Designing an antibody Fv against a MoaD/ThiS family protein

The target is a MoaD/ThiS family protein from Actinomycetaceae: MRITIRYFAAASAAVGTESAVIEVADDSNETVVDLVRRSTDRDIDDLLAASSFLVNEELVDAQATLAQALGASSLSDEAVTSVADRSGIRLDVLPPFAGG

The starting design, with VH and VL each numbered sequentially: VH: EVQLQESGPSLVKPSQTLSLTCSVTGDSVTSAHRSWIRKFPGNKLEYMGYISEYGVRVYHPSLKSRISITRDTSKNQYYLQLNSVTTEDTATYYCARGQLEYWGQGTSVTVSS VL: DIVLTQSPATLSVTPGDSVSLSCRASQSVRSYFHWYQQKSHESPRLLIKYASTRVSGIPSRFSGSGSGTDFTLSINSVETEDFGMYFCQQALRAVTTFGGGTKLEIK

This is the structural model for those sequences.
């Protein structure tokens, strides 16, 4: 499947783009943070350690797999493929706001 | 049956803009991400960039300053624009779909005075 | 930047021979790795996706193996229609790259 990653604020600057699409294998056990890390050749580990993540607008644990973030046991689950076909899968990278 | 067909000029002068069209039949241009790839003399392939189903555009870093990929859903087409071409942009240009499972026939473009 | 190095650059064989083509990535691409064939005057054709999954319609004499950094495309009993260029691709990153190619030619 393909997913859209959206990089907000400092994440966009660190990666050099506001969004990207990456491939994810149907049997992938990659975590949310793993998916964002591999999307780019840039070193963004410090940014990712400080960031929050949304999957389809729901806050998720960075160490959750994509399937877990979507409430499924596998990316080949019908519930996942239905969401992907109907509205797509978005992964948002939200770095912390500076103190004002 | 999904088909892709490139069209555009075969000869472009240096410093001009190369404009190519990919005409899509058999599915909607928004049903998959749409790529441009080129093959240089000597059989080197370069992935130039894509436009996704949702309009997300991603470009090869070496081309980012002079490339644009756009689409027109009413015509079921997507486009490559490459500004300020040089002889090093001489290549066969391909449009392709998805995980590159469907390719156009390719169009040969020469950049020469 | 992930560099893919294909070897050998040229492989000369007789139809009926079995061959292996190598591709090495400069860093792990896990199994986000694909193989393509391009015959003379044709567009590239996807052969193997995700290192080892043969695309529908591809003959069973083609197989892929490997993960991480070292990948192999095997052709069991090469047929005359198999001669041409073979390219590997990493699909780990949002911006994908190709190897330099291996030319499979008749001896």
């Amino acid at each position: 499947m393909r997913i859209t990653i959206r990089y907000f604020a400092a994440a966009s600057a660190a990666v050099g783009t506001e969004s990207a699409v990456i491939e994810v294998a149907d049997d992938s056990n990659e975590t949310v943070v793993d998916l964002v890390r591999r999307s780019t050749d840039r070193d963004i580990d410090d940014l990712l350690a400080a960031s929050s993540f949304l999957v389809n607008e729901e806050l998720v644990d960075a160490q959750a797999t994509l399937a877990q973030a979507l409430g499924a046991s596998s990316l080949s689950d019908e519930a996942v493929t239905s969401v992907a076909d109907r509205s797509g899968i978005r992964l948002d990278v939200l770095p912390p706001f500076a103190g004002g | 049956e999904v088909q892709l067909q490139e069209s555009g000029p075969s000869l472009v002068k240096p410093s001009q803009t190369l404009s190519l069209t990919c005409s899509v039949t058999g599915d909607s241009v928004t049903s998959a991400h749409r790529s441009w790839i080129r093959k240089f003399p000597g059989n080197k392939l370069e992935y130039m960039g894509y436009i996704s189903e949702y309009g997300v555009r991603v470009y090869h870093p070496s081309l980012k300053s002079r490339i644009s990929i756009t689409r027109d859903t009413s015509k079921n087409q997507y486009y490559l624009q490459l500004n300020s071409v040089t002889t090093e942009d001489t290549a066969t240009y391909y449009c392709a779909r998805g995980q590159l499972e469907y390719w156009g026939q390719g169009t040969s473009v020469t950049v020469s005075s | 930047d992930i560099v893919l190095t294909q070897s050998p650059a040229t492989l000369s064989v007789t139809p009926g021979d079995s061959v292996s083509l190598s591709c090495r990535a400069s860093q792990s691409v896990r199994s986000y790795f694909h193989w393509y064939q391009q015959k003379s005057h044709e567009s590239p054709r996807l052969l193997i996706k995700y290192a080892s999954t043969r695309v529908s319609g591809i003959p069973s004499r083609f197989s892929g193996s490997g993960s991480g950094t070292d990948f192999t495309l095997s052709i069991n009993s090469v047929e005359t229609e198999d001669f041409g260029m073979y390219f590997c691709q990493q699909a780990l990153r949002a911006v994908t790259t190709f190897g330099g190619g291996t030319k499979l030619e008749i001896k």

Every structure and every effect on binding described here is a computed prediction, not a measurement.

In the starting design, VL Arg30 forms a salt bridge with target Glu30, while VL Tyr50 hydrogen-bonds to target Glu23 and rests against Ala25. Would swapping VL Arg30 to Lys and VL Tyr50 to Trp be a gain or a loss for binding?

A large predicted loss, so the starting design remains the current lead. The variant cannot be placed reliably on the target. Lysine's shorter reach or tryptophan's bulk could be responsible.

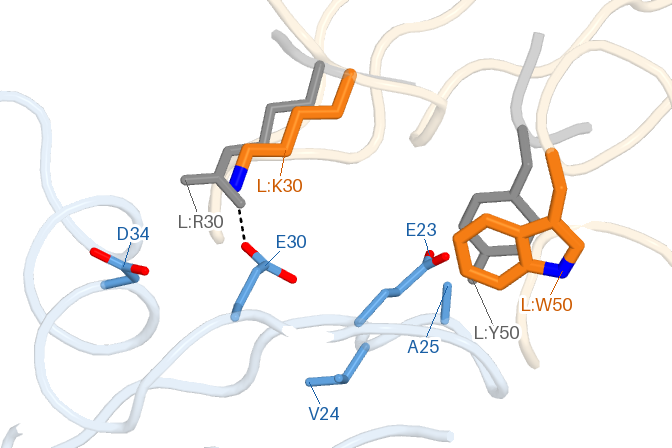
VL Arg30 to Lys and Tyr50 to Trp, with old side chains gray, new ones orange, and target residues including Glu23, Ala25 and Glu30 blue. In every panel, a dashed line is a polar contact in that particular model; the text goes by what most predictions agree on, which may be fewer bonds.

VH Gln99 hydrogen-bonds to target Glu23, and VL Leu92 lies against target Arg38, bonding to it through its own backbone. VL Arg93 bonds to the backbone of target Arg38 and Thr40 and pairs with Asp41. Does swapping VH Gln99 to Glu, VL Leu92 to Pro and VL Arg93 to Ser reduce binding?

Yes, predicted binding falls sharply, and the variant is dropped. No dependable complex emerges. Proline may distort the loop, and serine lacks arginine's reach and charge, but no swap is tested alone.

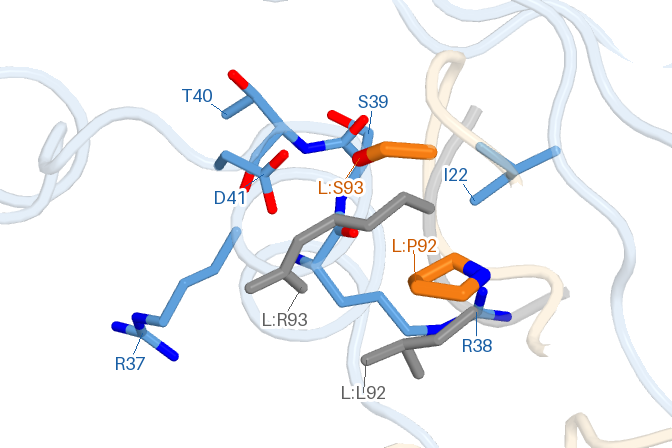
VL Leu92 to Pro and Arg93 to Ser, overlaid on the earlier pose near target Arg38, Thr40 and Asp41.

VH Glu53 pairs with target Arg2, and VH Gln99 bonds to target Glu23. VL Tyr32 nestles among target Glu23, Val24, Ala25, Glu30 and Arg38. What would you expect from swapping VH Glu53 to Tyr, VH Gln99 to Asn and VL Tyr32 to Trp?

Much weaker predicted binding, so the current lead stays. With no trustworthy pose to inspect, a lost charge pair, a shortened amide and an oversized ring are all possible causes.

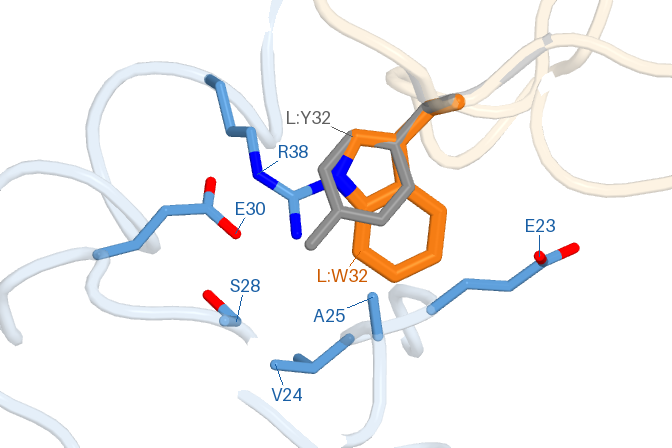
VL Tyr32 to Trp, overlaid on the earlier pose among target Glu23, Ala25, Glu30 and Arg38.

VH Tyr50 hydrogen-bonds to the backbone of target Val21, and VH Val58 touches target Ala20. VL Tyr32 bonds to target Glu30, Arg38 and the Ala25 backbone. How is binding affected by swapping VH Tyr50 to Ile, VH Val58 to Phe and VL Tyr32 to Ser?

Very negatively in the prediction, and the swaps are discarded. The binding mode becomes uncertain, plausibly because both tyrosines supplied a ring for packing and a far-reaching hydroxyl.

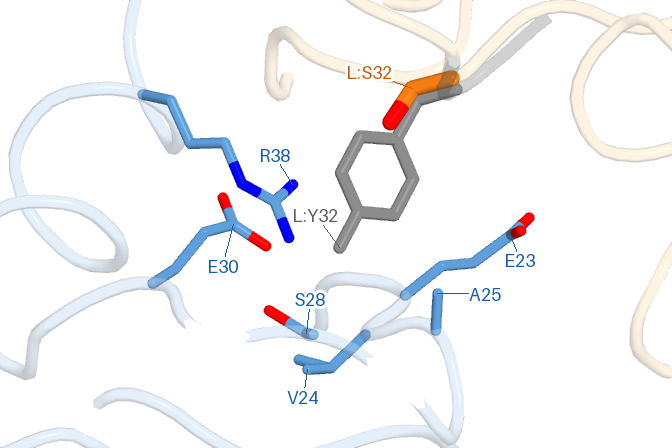
VL Tyr32 to Ser, overlaid on the earlier pose beside target Ala25, Glu30 and Arg38.

VH Tyr54, in CDR-H2, only grazes target Thr4, Ala84, Ser87 and Gly88. Would swapping VH Tyr54 to Asp be a gain or a loss?

A predicted gain, and this variant becomes the current lead. The aspartate makes no lasting contact with the target, so the contacts do not explain the improvement. The aromatic ring appears dispensable here.

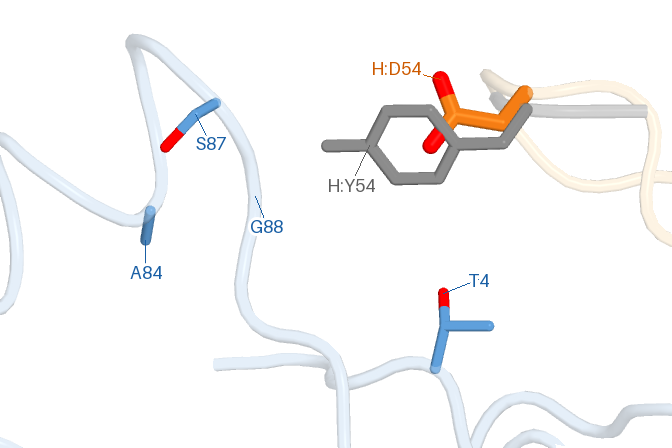
VH Tyr54 to Asp near target Thr4, Ala84, Ser87 and Gly88.

VL Tyr32 hydrogen-bonds to target Ala25, Glu30 and Arg38, and VL Tyr50 to target Glu23. Does swapping VL Tyr32 to Phe and VL Tyr50 to His reduce binding?

Yes, modelled binding drops steeply, and neither swap is kept. No convincing pose is found. Phenylalanine retains the ring but lacks the hydroxyl, suggesting that the polar bonds matter, although histidine may share the blame.

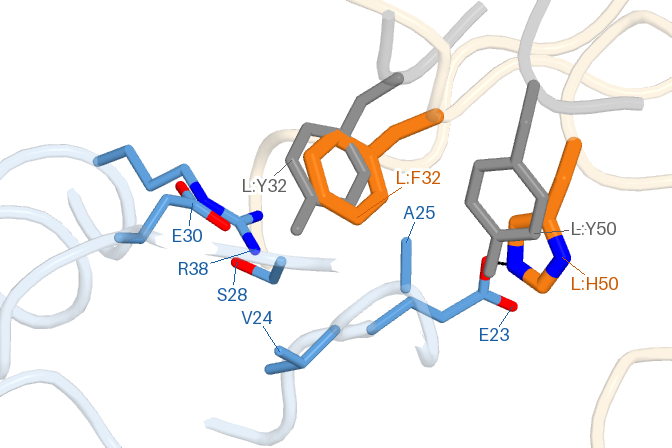
VL Tyr32 to Phe and Tyr50 to His near target Glu23, Ala25, Glu30 and Arg38.

From CDR-L1, VL Tyr32 fits against the target's Glu23 to Ala25 stretch as well as Glu30 and Arg38. What would you expect VL Tyr32 to Trp to do on its own?

It is predicted to weaken binding greatly, leaving the current lead in place. The Fv no longer docks with confidence. An aromatic ring is apparently not enough: the larger indole probably cannot reproduce tyrosine's fit and hydrogen bonds.

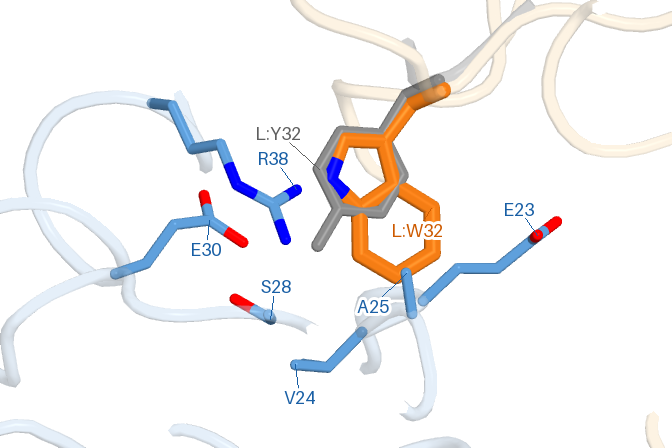
VL Tyr32 to Trp, overlaid on the earlier pose near target Val24, Ala25, Glu30 and Arg38.

VH Val56 rests on target Ser19 and Val21, while VL Arg93 grips target Arg38, Thr40 and Asp41. How is binding affected by swapping VH Val56 to Thr and VL Arg93 to Gln?

Predicted binding suffers badly, and the variant is set aside. Threonine adds a hydrogen bond to target Ser19 but leaves Val21, and glutamine merely brushes target Arg38. VH Val58 loses target Ala20, and VL Ala94 loses its backbone bond to target Ser39. Losing arginine's network probably outweighs the new bond.

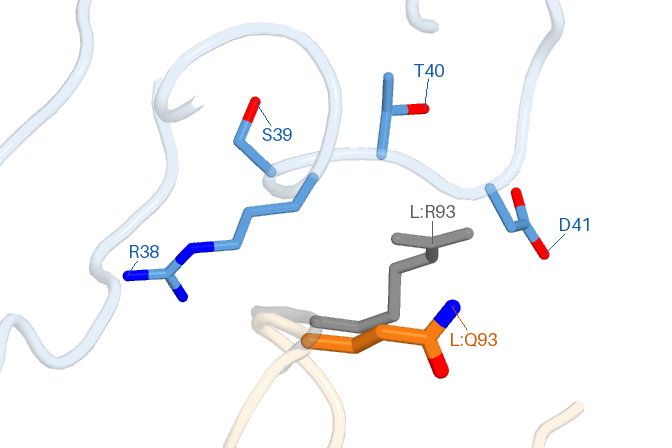
VL Arg93 to Gln beside target Arg38, Ser39, Thr40 and Asp41.

VL Ala94, in CDR-L3, shares a backbone-to-backbone hydrogen bond with target Ser39. Would swapping VL Ala94 to Ile be a gain or a loss?

A large computed loss, so alanine stays. The variant has no reliable placement. A backbone bond needs the chains to come close, and a bulky, branched side chain may prevent that approach.

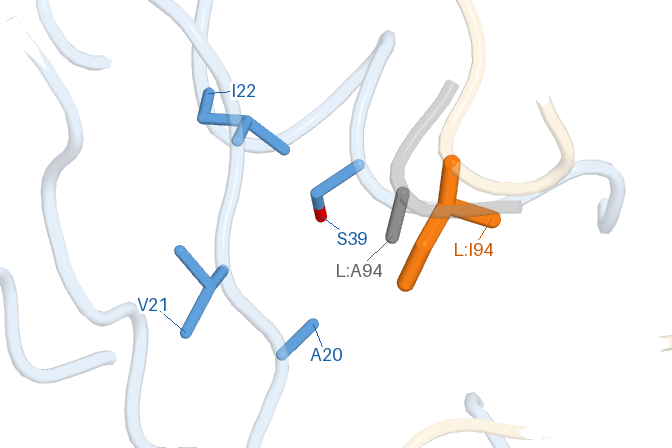
VL Ala94 to Ile near target Ala20, Val21, Ile22 and Ser39.

VL Arg30, in CDR-L1, lies against target Glu30 and forms a salt bridge with it. Does swapping VL Arg30 to Leu reduce binding?

Yes, it lowers predicted binding, and the current lead is unchanged. Leucine hardly reaches target Glu30 and has no charge to offer it, so the missing salt bridge is the likely cost.

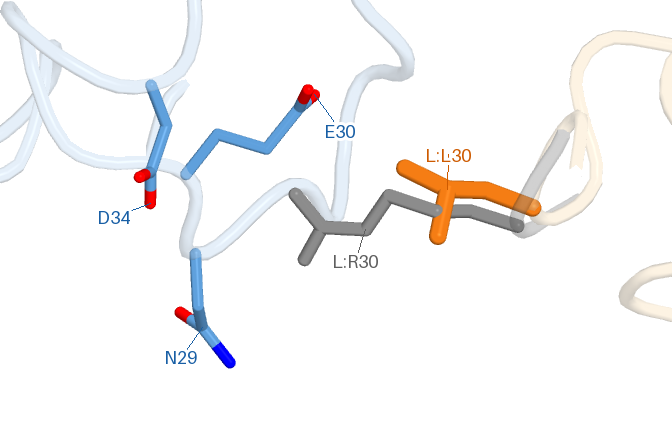
VL Arg30 to Leu near target Asn29, Glu30 and Asp34.

In the current lead, VH Ser52 skims target Val21, VH Gln99 only grazes target Arg2 and Glu23, and VL Arg30 pairs with target Glu30. What would you expect from swapping VH Ser52 to Tyr, VH Gln99 to Lys and VL Arg30 to Leu?

Far weaker modelled binding, and nothing is carried forward. No credible pose remains. Leucine is already costly alone; the deeper fall may reflect crowding by tyrosine or lysine's positive charge near target Arg2.

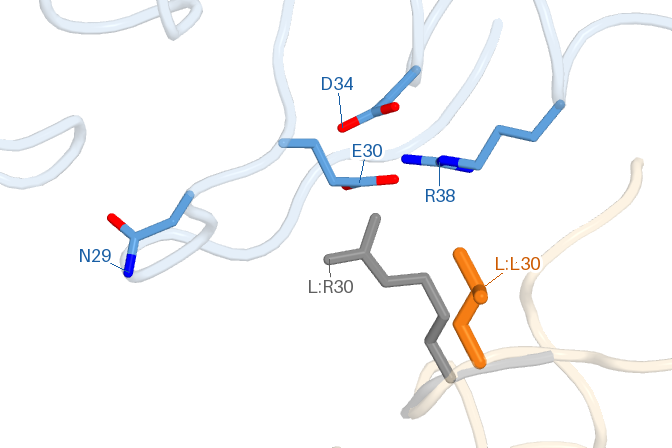
VL Arg30 to Leu with target Asn29, Glu30, Asp34 and Arg38.

VH Val58 touches target Ala20, VL Tyr32 bonds to target Ala25, Glu30 and Arg38, and VL Tyr50 bonds to target Glu23. How is binding affected by swapping VH Val58 to Tyr, VL Tyr32 to Asn and VL Tyr50 to Phe?

The predicted effect is strongly negative, and the current lead stands. The complex is too uncertain to read. The result fits the other losses on replacing VL Tyr32, though either companion swap could contribute.

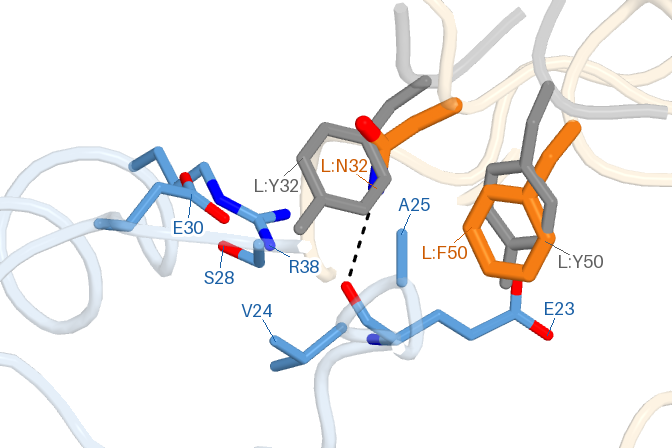
VL Tyr32 to Asn and Tyr50 to Phe near target Glu23, Ala25, Glu30 and Arg38.

VH Ser52 lightly touches target Val21, and VH Glu53 has no stable target contact in the current lead. Would swapping VH Ser52 to Asn and VH Glu53 to Ser be a gain or a loss?

A predicted loss, so both are dropped. Asparagine just brushes target Thr4 and Val21, and serine finds no partner. Elsewhere, packing disappears between VH Val56 and target Val21, and between VL Arg93 and target Arg38, hinting at a shift in how the Fv sits.

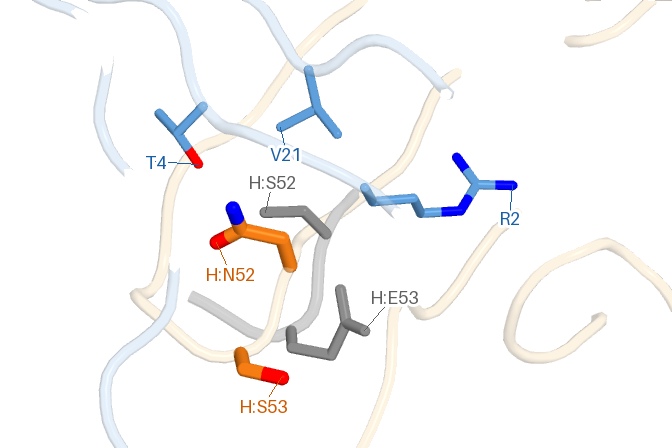
VH Ser52 to Asn and Glu53 to Ser near target Arg2, Thr4 and Val21.

In CDR-H3, VH Gln99 grazes target Arg2 and Glu23, while VH Glu101 makes no lasting contact. VL Leu92 holds target Arg38 through packing and a backbone bond. Does swapping VH Gln99 to Glu, VH Glu101 to Asp and VL Leu92 to Phe reduce binding?

No, predicted binding increases, and this variant becomes the current lead. VH Glu99 settles against target Arg2 and Glu23, despite sharing the latter's charge. VL Phe92 keeps leucine's contacts, VH Asp101 stays unengaged, and VL Arg30 loses its packing against target Glu30 but keeps the salt bridge. An acid near target Arg2 or a flat ring against target Arg38 may help, though neither is isolated. The earlier loss involving VH Glu99 now seems more likely due to its companion swaps.

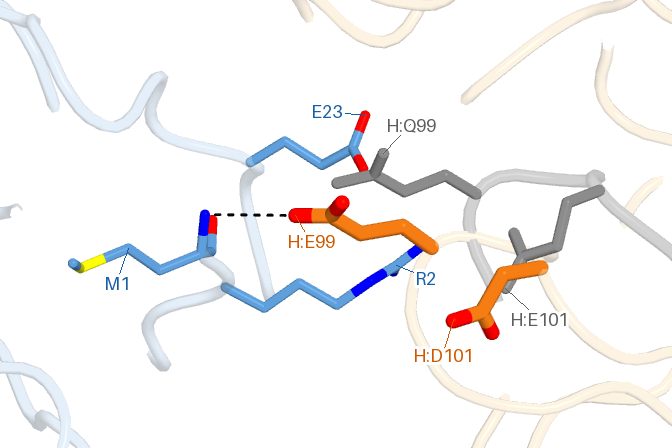
VH Gln99 to Glu and Glu101 to Asp with target Met1, Arg2 and Glu23.

VH His33, in CDR-H1, lies against target Arg2 and Val21, while VL Val55 has no regular target contact. What would you expect from swapping VH His33 to Asp and VL Val55 to Glu?

Stronger predicted binding, and both swaps join the current lead. VH Asp33 still rests against target Arg2 and adds a salt bridge, whereas VL Glu55 finds no partner. The charge pair is the likelier explanation, although the swaps are not separated.

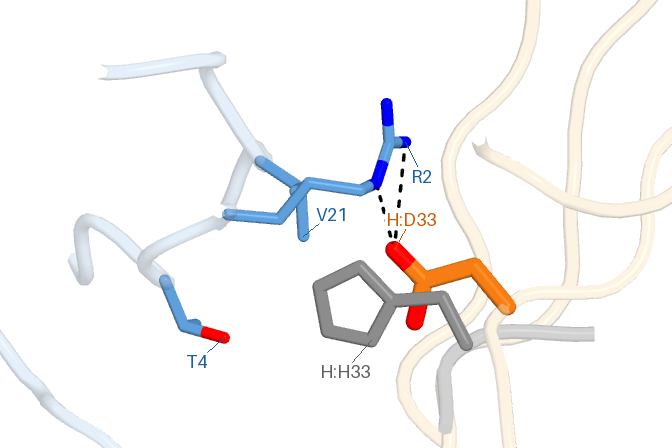
VH His33 to Asp near target Arg2, Thr4 and Val21.

VL Phe92 sits against target Arg38, while neither VH Arg34 nor VL Val95 consistently meets the target. How is binding affected by swapping VH Arg34 to Trp, VL Phe92 to Leu and VL Val95 to Leu?

Negatively, by prediction, so the current lead is retained. VL Leu92 preserves the contacts with target Arg38, and the other new residues remain unengaged. VH Asp33 picks up target Val21, but VL Asp1 loses a backbone bond to target Asp41 and VL Ala91 leaves target Glu23. The cause may be an indirect change in loop positioning.

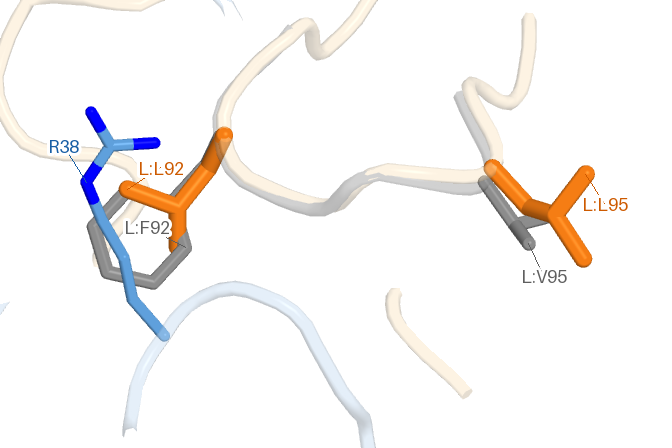
VL Phe92 to Leu and Val95 to Leu with target Arg38.

VL Phe92 presses on target Arg38, and VL Arg93 both packs against and bonds to target Arg38, Thr40 and Asp41. Would swapping VL Phe92 to Thr and VL Arg93 to Lys be a gain or a loss?

A large predicted loss, and the variant is rejected. The hydrogen bonds and salt bridge at these positions survive, but their packing vanishes, as does the bond from VL Ala94 to target Ser39. This patch seems to need close fit as well as charge.

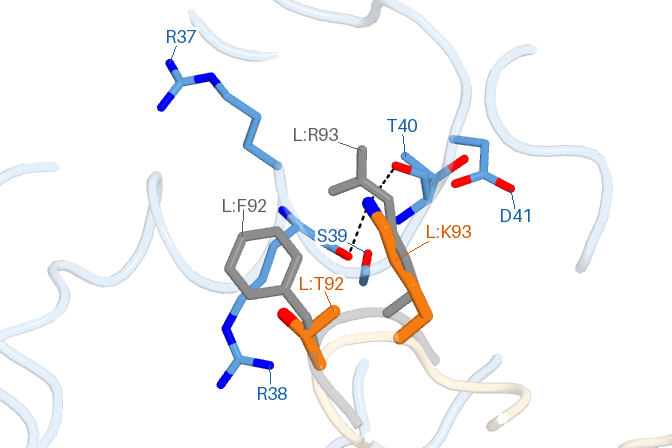
VL Phe92 to Thr and Arg93 to Lys beside target Arg38, Ser39, Thr40 and Asp41.

VH Gly98 bonds through its backbone to target Arg2, and VL Arg93 spans target Arg38, Thr40 and Asp41. Does swapping VH Gly98 to Asn and VL Arg93 to Thr reduce binding?

Yes, computed binding falls heavily, and neither swap is kept. Asparagine only skims target Arg2, and threonine target Arg38. Bonds to target Gly16, Ser39 and Asp41 disappear elsewhere, despite added contacts with target Ser19 and Glu23. Both chains have probably lost an anchor.

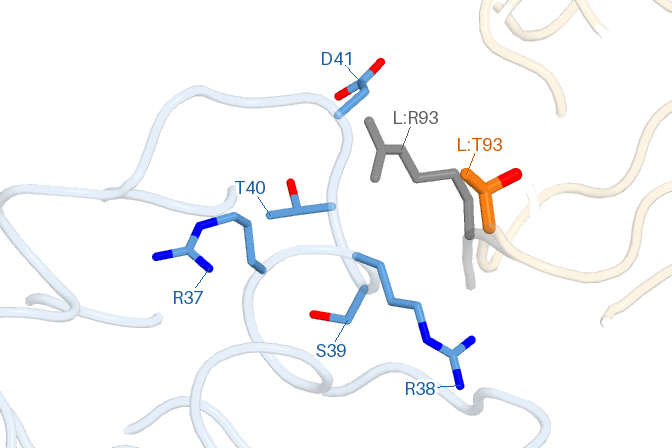
VL Arg93 to Thr beside target Arg38, Ser39, Thr40 and Asp41.

The best design overall carries VH His33 to Asp, Tyr54 to Asp, Gln99 to Glu and Glu101 to Asp, with VL Val55 to Glu and Leu92 to Phe. It is predicted to bind far better than the starting design, through a confidently modelled interface.

Its sequence is: VH: EVQLQESGPSLVKPSQTLSLTCSVTGDSVTSADRSWIRKFPGNKLEYMGYISEDGVRVYHPSLKSRISITRDTSKNQYYLQLNSVTTEDTATYYCARGELDYWGQGTSVTVSS VL: DIVLTQSPATLSVTPGDSVSLSCRASQSVRSYFHWYQQKSHESPRLLIKYASTRESGIPSRFSGSGSGTDFTLSINSVETEDFGMYFCQQAFRAVTTFGGGTKLEIK

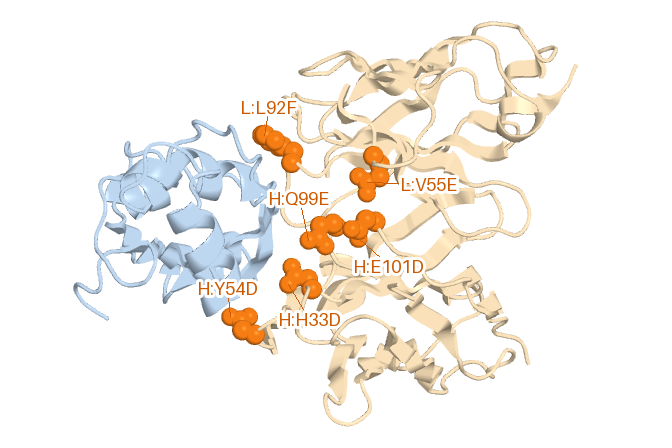
The final complex, with the target pale blue, the binder pale orange and side chains that differ from the start as orange spheres.

Against this target, the predictions favor tyrosine at VL 32, whose ring and hydroxyl suit the site around target Ala25, Glu30 and Arg38. Along target Arg38 to Asp41, they favor a large hydrophobic residue at VL 92, arginine at VL 93 and a small alanine at VL 94. Arginine at VL 30 complements target Glu30, and acids at VH 33 and VH 99 appear to suit target Arg2, though both arrive alongside other swaps. Support comes from VH Tyr50 at target Val21, VH Gly98 at target Arg2, VL His34 at target Glu23 and VL Tyr50 at target Ala25.

The predictions most directly disfavor tryptophan at VL 32, branched bulk at VL 94 and losing the charge at VL 30. Every variant replacing VL Tyr32 or VL Arg93 fares much worse, even with phenylalanine or lysine respectively, although most carry other swaps too. At these positions, avoid assuming that a chemically similar side chain will do the same job.